The target was a protein of the glyoxalase/bleomycin resistance protein/dioxygenase family. Its binding site lay mainly on β-strands and neighbouring loops.

Target sequence: MTIPAIASAQLRIARPTDRLDEVVAFYVTAVGFVELGRFTDHDGFDGVMVGHPAASYHLEFTHAHGHRAGDAPSMDNLLVFYLPDKSDWNAAIQRFESADIKPVQSFNPYWDVNGKTYEDPDGYRIVIQHAAWVA

Starting nanobody (VHH) sequence: QVQLVESGGRLVQTGGSLRLSCAASGDTDNISLMGWFRQAPGKEREFVAAIMRRGGRAYYADSVAGRFTISRDNAKNTVALQMNSLKPEDTAIYYCAAITLIEGSNLKKYWGQGTQVTVSS

Predicted starting complex, target first:
């Protein structure tokens, strides 16, 4: 075994929110994800999974009844999407523009050189990066 | 457990049309999404289209948008893919897929056996 099994595991990124519907709408309309599943009041939690059916990762947003999640703890909590093809990158940017969501200045100016940074309703950020992440 | 059975794949000429169907059986009440993937010889399996059970929203790969239409058939656990203006590049094995939500937040994906679509000049 030369590669550990975790390297090929399907990834779920789970995050609590006080704004479940608004956050889900952001990732569906602006990012272009699909609602993969939803549950209500399962042991005191509501939840929605969003992602793309072809991807090995997805996001889960949850709300625990009676608790507060709060906003992002900093301006540099990122998801970064690398889109090396210019037409793919332009299409992703256009989706945000069509949703009337403007980019924000990135906390780390590195991300403003070849990318655009966007903020979700909770203050968490994503970067649409026009670059490959390979040698 | 969910079983998916595709049908309708065949040989068609460039510019032609074809309709694929996929029937789901078994524990189908928790299906949240159904769709189609395809795999051409020597290529990776790629997304084609999907349709949500909730709200019926459809999603398409850029390569097929405007030419293919996915639909759910009459409140049944059947999805169809109407393929128009077919090109040789559409030649592939087409796989039905379903995503189910099981026990809380667990997602499970199911695949059909595939149906061959061949587009000739």

All structures and outcomes were computed predictions, and nothing was measured in a laboratory. Numbering is sequential along each chain and follows no antibody scheme.

Initially, the binder's Ser32 in CDR1 hydrogen-bonded to the backbone of target Leu36, while CDR2 met target Val34, Glu35 and Arg38. CDR3 spanned a surface including target Arg12, Leu36 and Phe39, and the framework's Phe37 and Phe47 rested against the loop around target Pro53.

## Variant 1: Y59R/S105R

The first variant evaluated was Y59R/S105R, and it was predicted to bind more tightly than the starting design. In CDR2, Tyr59 had simply rested against target Val34; Arg59 kept that contact and hydrogen-bonded to the backbone of target Val28, Gly32 and Phe33. In CDR3, Arg105 lost serine's side-chain bond to target Arg12 but kept the backbone bond, added hydrogen bonds to target His42 and reached target Phe45.

Arginine's length and hydrogen-bond donors plausibly suited both sites, although neither substitution was tested alone. This variant became the baseline, the design on which further substitutions were made.

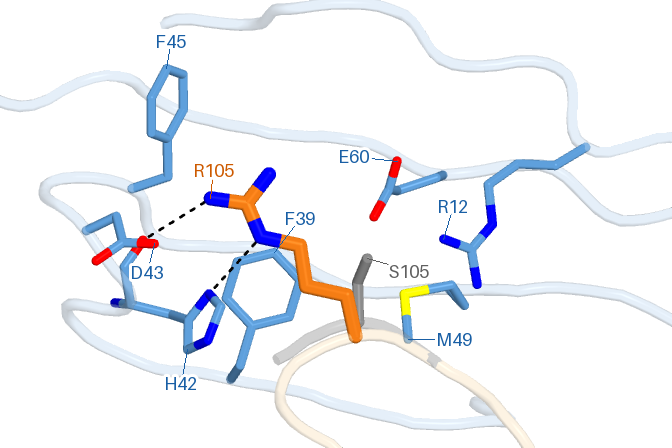
S105R beside target Arg12, Phe39, His42 and Phe45, with the old side chain gray, the new one orange and target residues blue. Here and below, any dashes link polar atoms that lie close in one sampled model; the discussion ignores those that don't recur across predictions.

## Variant 2: L33Y/E103R

For L33Y/E103R, predicted binding was far lower. Leu33 in CDR1 had lain against target Val34 and Pro53, whereas Glu103 in CDR3 had no consistent partner. The variant could not be placed reliably on the target, so crowding by tyrosine remained only a possibility. The baseline was kept.

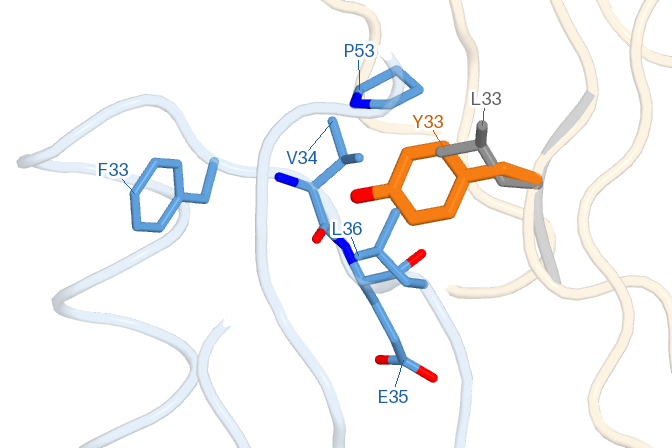
L33Y overlaid on the earlier design's pose, near target Val34 and Pro53.

## Variant 3: S32K/L107I

S32K/L107I was a large loss for predicted binding and was discarded. Binder Ser32 had bonded to the target backbone, and Leu107 in CDR3 had nestled against target Leu36, Met49 and His58. No dependable complex emerged. Either the long lysine or the β-branched isoleucine might have disturbed a close fit.

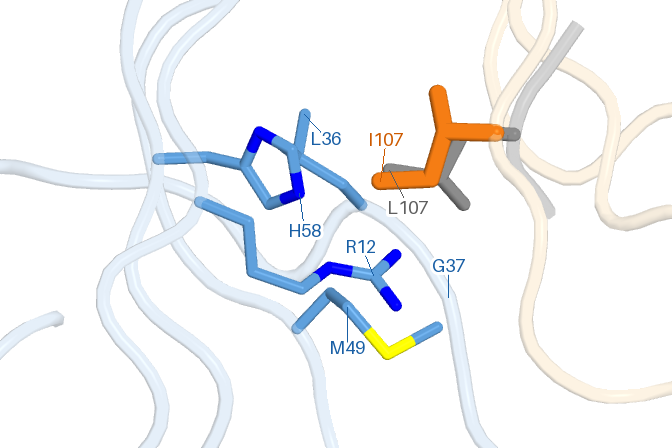
L107I with target Leu36, Met49 and His58.

## Variant 4: L33I/I99Y

With L33I/I99Y, modelled binding deteriorated sharply, and the baseline stood. Binder Ile33 exchanged contact with target Pro53 for Glu35 and Leu36. In CDR3, Tyr99 preserved isoleucine's contacts and added a hydrogen bond to the backbone of target Pro53. However, binder Arg105 lost its bonds to target His42 and its contact with Phe45, suggesting that local gains came at a cost elsewhere.

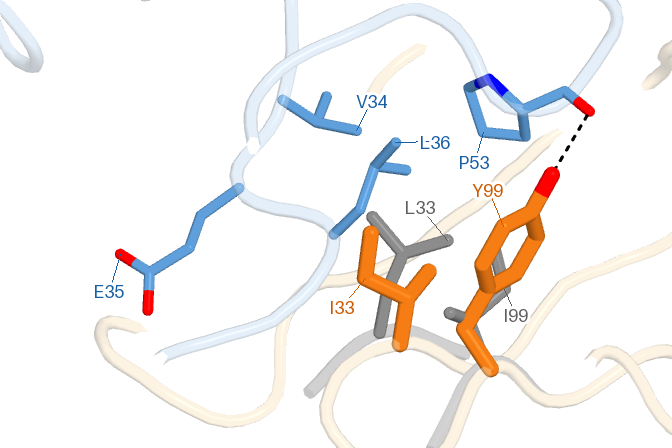
L33I/I99Y with target Val34, Glu35, Leu36 and Pro53.

## Variant 5: S32H

S32H was evaluated alone, and the resulting binder was predicted to be much looser than the baseline. Its position on the target was uncertain. A histidine ring was probably too bulky for the space where serine had bonded to the backbone of target Leu36. Serine was retained.

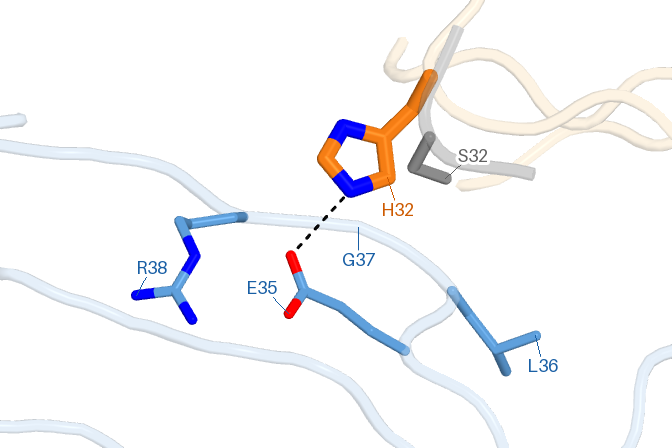
S32H beside target Glu35, Leu36, Gly37 and Arg38.

## Variant 6: M52Q/L101V

For M52Q/L101V, predicted binding was higher. Gln52 in CDR2 preserved methionine's contacts with target Val34 and Glu35 and added a hydrogen bond to the Glu35 backbone. In CDR3, Val101 touched target Gly37, whereas leucine had touched Phe39, and binder Ile99 lost contact with target Pro53. An amide with methionine's reach plausibly suited the exposed backbone, but its share of the gain was not isolated. Both substitutions entered the baseline.

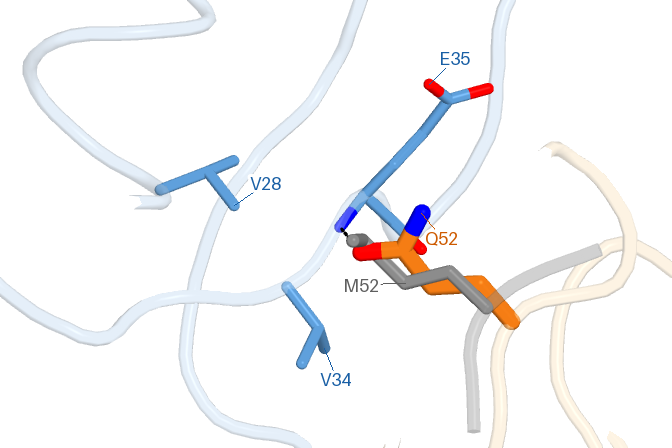
M52Q with target Val28, Val34 and Glu35.

## Variant 7: L33N

L33N amounted to a loss for predicted binding and was not kept. Binder Asn33 hydrogen-bonded to the backbone of target Glu35 and Leu36 but gave up leucine's contacts with target Val34 and Pro53. The new polar bonds apparently did not repay the lost hydrophobic packing.

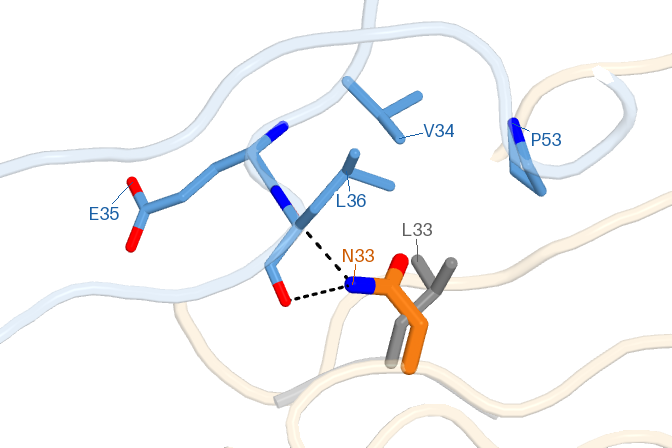
L33N with target Val34, Glu35, Leu36 and Pro53.

## Variant 8: S32V

With S32V, computed binding fell far below the baseline. Valine, lacking a hydroxyl, lost serine's hydrogen bond and only grazed target Leu36. Binder Gln52 also parted from target Val34, and binder Arg54 from target Arg38. A new salt bridge between binder Arg105 and target Glu60, formed close to the like-charged target Arg12, evidently did not compensate. The variant was dropped.

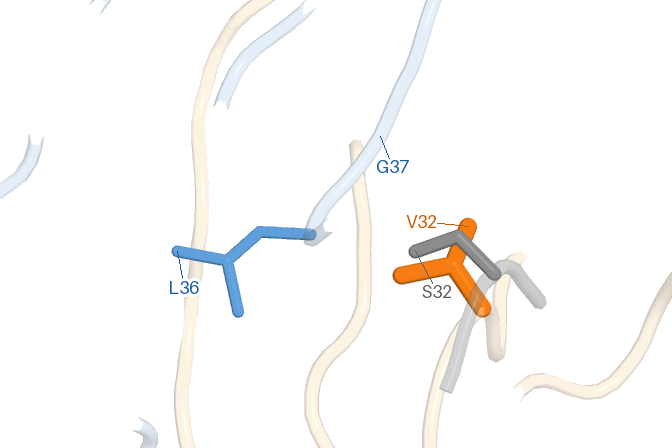
S32V beside target Leu36 and Gly37.

## Variant 9: S32T/L33G

Next came S32T/L33G, which gave a much weaker predicted binder and left the baseline unchanged. Binder Thr32 preserved the bond to target Leu36 and also touched Gly37. Glycine lost leucine's contacts with target Val34 and Pro53, and binder Gln52 left Val34 too. Removing leucine was a plausible cause, consistent with L33N, but threonine may have contributed.

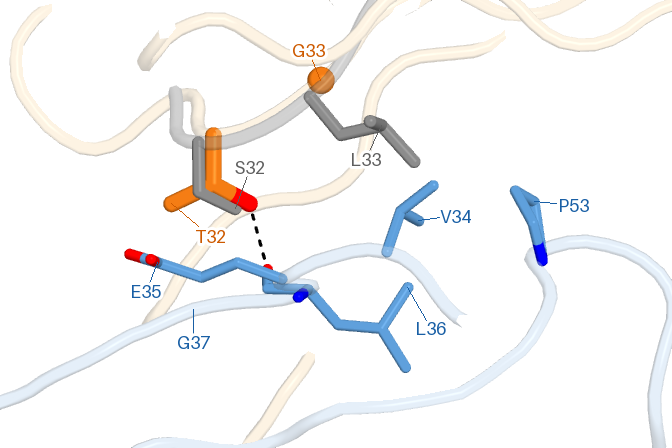
S32T/L33G with target Val34, Leu36, Gly37 and Pro53.

## Variant 10: A50P/R54K

For A50P/R54K, both in CDR2, expected binding was much lower. Binder position 50 had little target contact as either residue. Arg54 had formed a salt bridge with target Glu35 and leaned on target Arg38, whereas Lys54 found no stable partner despite its equal charge. Other contacts with target Val28, Val34 and Pro53 also disappeared, perhaps because proline distorted the binder's backbone. Neither substitution was kept.

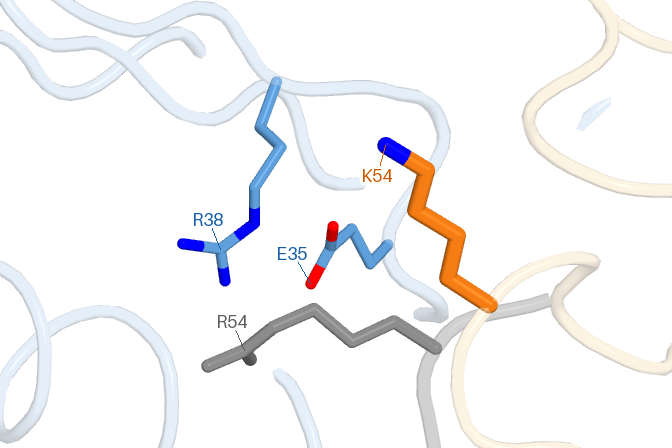
R54K with target Glu35 and Arg38.

## Variant 11: G104F/L107E

G104F/L107E, both in CDR3, was a heavy loss for predicted binding and was set aside. Binder Gly104 had only skimmed target Phe39 and His42, while Leu107 had covered target Leu36, Met49 and His58. No trustworthy binding mode was found. A charge against that largely nonpolar patch could have been costly, as could a large ring in place of glycine.

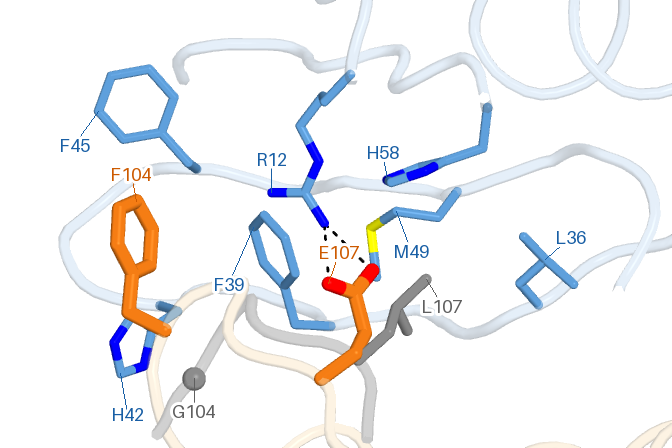
G104F/L107E with target Leu36, Phe39, His42, Met49 and His58.

## Variant 12: R57V

With R57V, predicted binding improved, and this variant became the baseline. At this CDR2 position, arginine and valine both lay against target Val28, so the contacts did not explain the gain. A compact nonpolar side chain may simply have matched that hydrophobic partner better than a flexible, charged one.

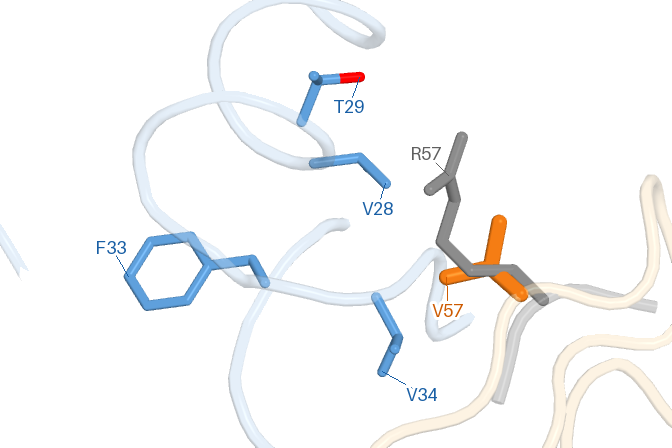
R57V with target Val28, Thr29, Phe33 and Val34.

## Variant 13: R54L/I99P

Evaluation of R54L/I99P yielded a far looser predicted binder, which was not carried forward. Binder Leu54 lost arginine's contact with target Arg38, and Pro99 touched target Pro53 instead of Leu36. Binder Thr100 and Ile102 gained contacts while Gln52, Val57 and Val101 lost some. This suggested a rearranged CDR3 and a loosened CDR2, with neither substitution clearly responsible.

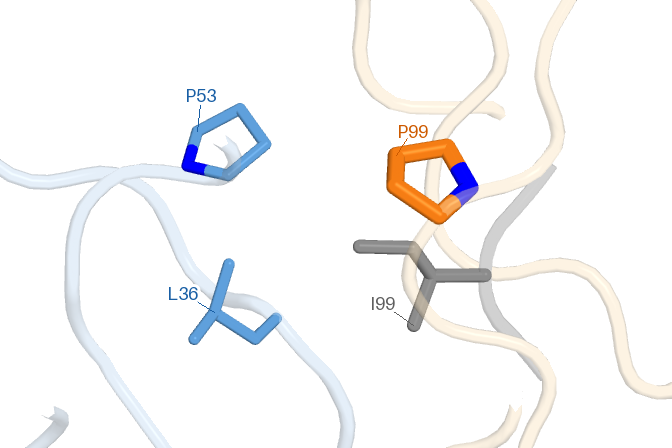
I99P with target Leu36 and Pro53.

## Variant 14: S32R/R59K

For S32R/R59K, modelled binding was far lower, and the baseline remained. Binder Arg32 touched target Gly37 but lacked serine's bond to Leu36. Binder Lys59 still bonded to the backbone of target Gly32, but no longer to Val28 or Phe33. Lysine apparently could not span the same acceptors as arginine's broad guanidinium group, although the loss of Ser32 might alone have explained the decline.

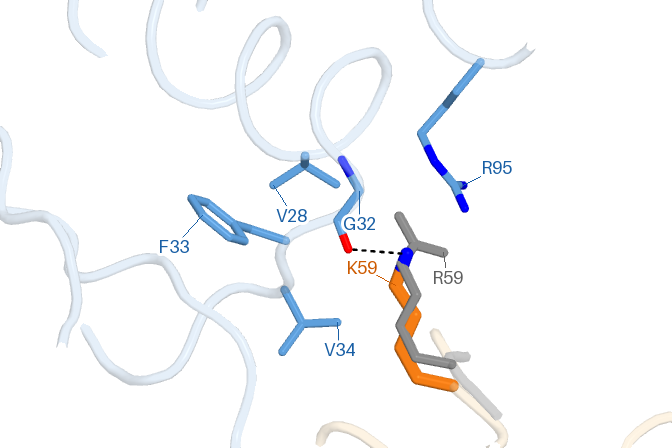
R59K with target Val28, Gly32, Phe33 and Val34.

## Variant 15: Q52L/R59Y

Q52L/R59Y proved a large setback for predicted binding and was discarded. Binder Leu52 still touched target Glu35, and the restored Tyr59 touched target Val34, but both positions lost their hydrogen bonds to the target backbone. Binder Leu33, Phe47 and Val57 also lost contacts. Packing alone seemed insufficient along this part of the target.

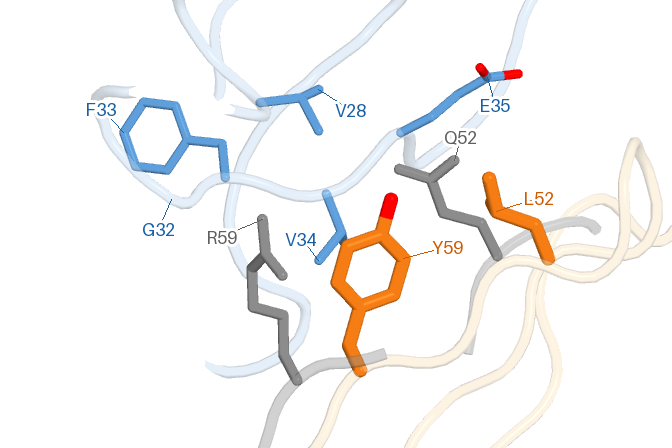
Q52L/R59Y with target Val28, Gly32, Phe33, Val34 and Glu35.

## Variant 16: Q52T/R59Y

With Q52T/R59Y, predicted binding deteriorated relative to the baseline, which was retained. Binder Tyr59 again lacked arginine's hydrogen bonds. Thr52 only brushed target Val34 and Glu35, probably being too short to reproduce glutamine's bond. The contacts did not clearly explain why this loss was milder than with Q52L/R59Y.

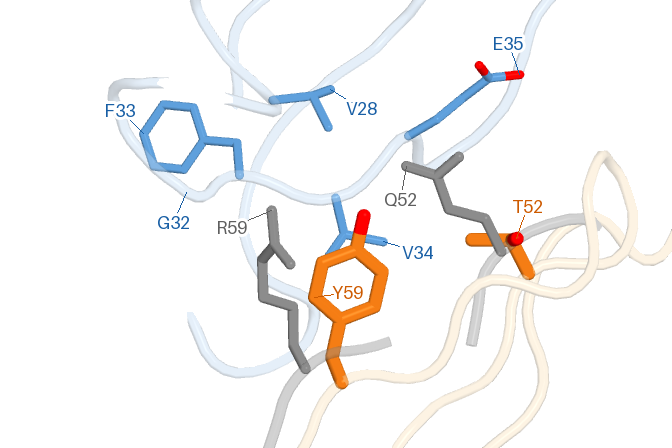
Q52T/R59Y with target Val28, Gly32, Phe33, Val34 and Glu35.

## Final design and target preferences

The best design carried M52Q/R57V/Y59R/L101V/S105R. It was predicted to bind far better than the starting nanobody, and its interface was modelled with confidence.

Final sequence: QVQLVESGGRLVQTGGSLRLSCAASGDTDNISLMGWFRQAPGKEREFVAAIQRRGGVARYADSVAGRFTISRDNAKNTVALQMNSLKPEDTAIYYCAAITVIEGRNLKKYWGQGTQVTVSS

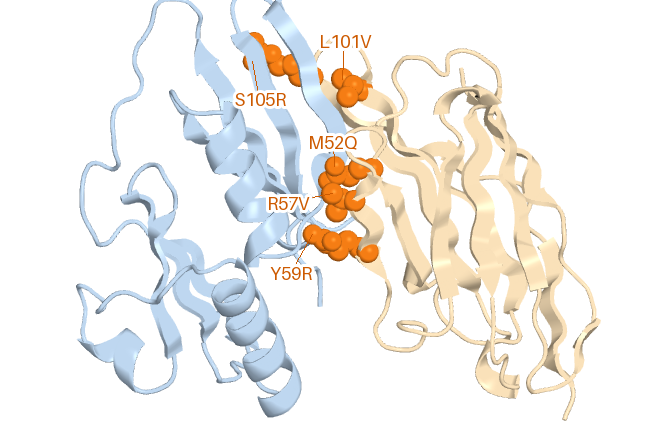
The final complex, with the target pale blue, the binder pale orange and side chains that differ from the start as orange spheres.

The predictions favored hydrogen-bond donors of the appropriate length along the target's exposed backbone: binder Ser32 for target Leu36, Gln52 for target Glu35, and Arg59 for target Val28, Gly32 and Phe33. They also favored designs with the long Arg105 side chain against target Phe39, His42 and Phe45. Support for Gln52, Arg59 and Arg105 came only from paired substitutions.

Around these bonds, the preferred contacts were mostly nonpolar: binder Leu33 on target Val34 and Pro53, Val57 on target Val28, Ile99 and Leu107 around target Leu36, and Val101 on target Gly37. The framework phenylalanines covered target Pro53 but were never varied.

The clearest changes to avoid were a bulky or nonpolar replacement for binder Ser32 and a polar asparagine in place of Leu33. The predictions also disfavored every pair that replaced binder Arg54, Arg59, Ile99 or Leu107, or introduced proline. Overall, they favored new hydrogen bonds when the surrounding contacts were largely preserved.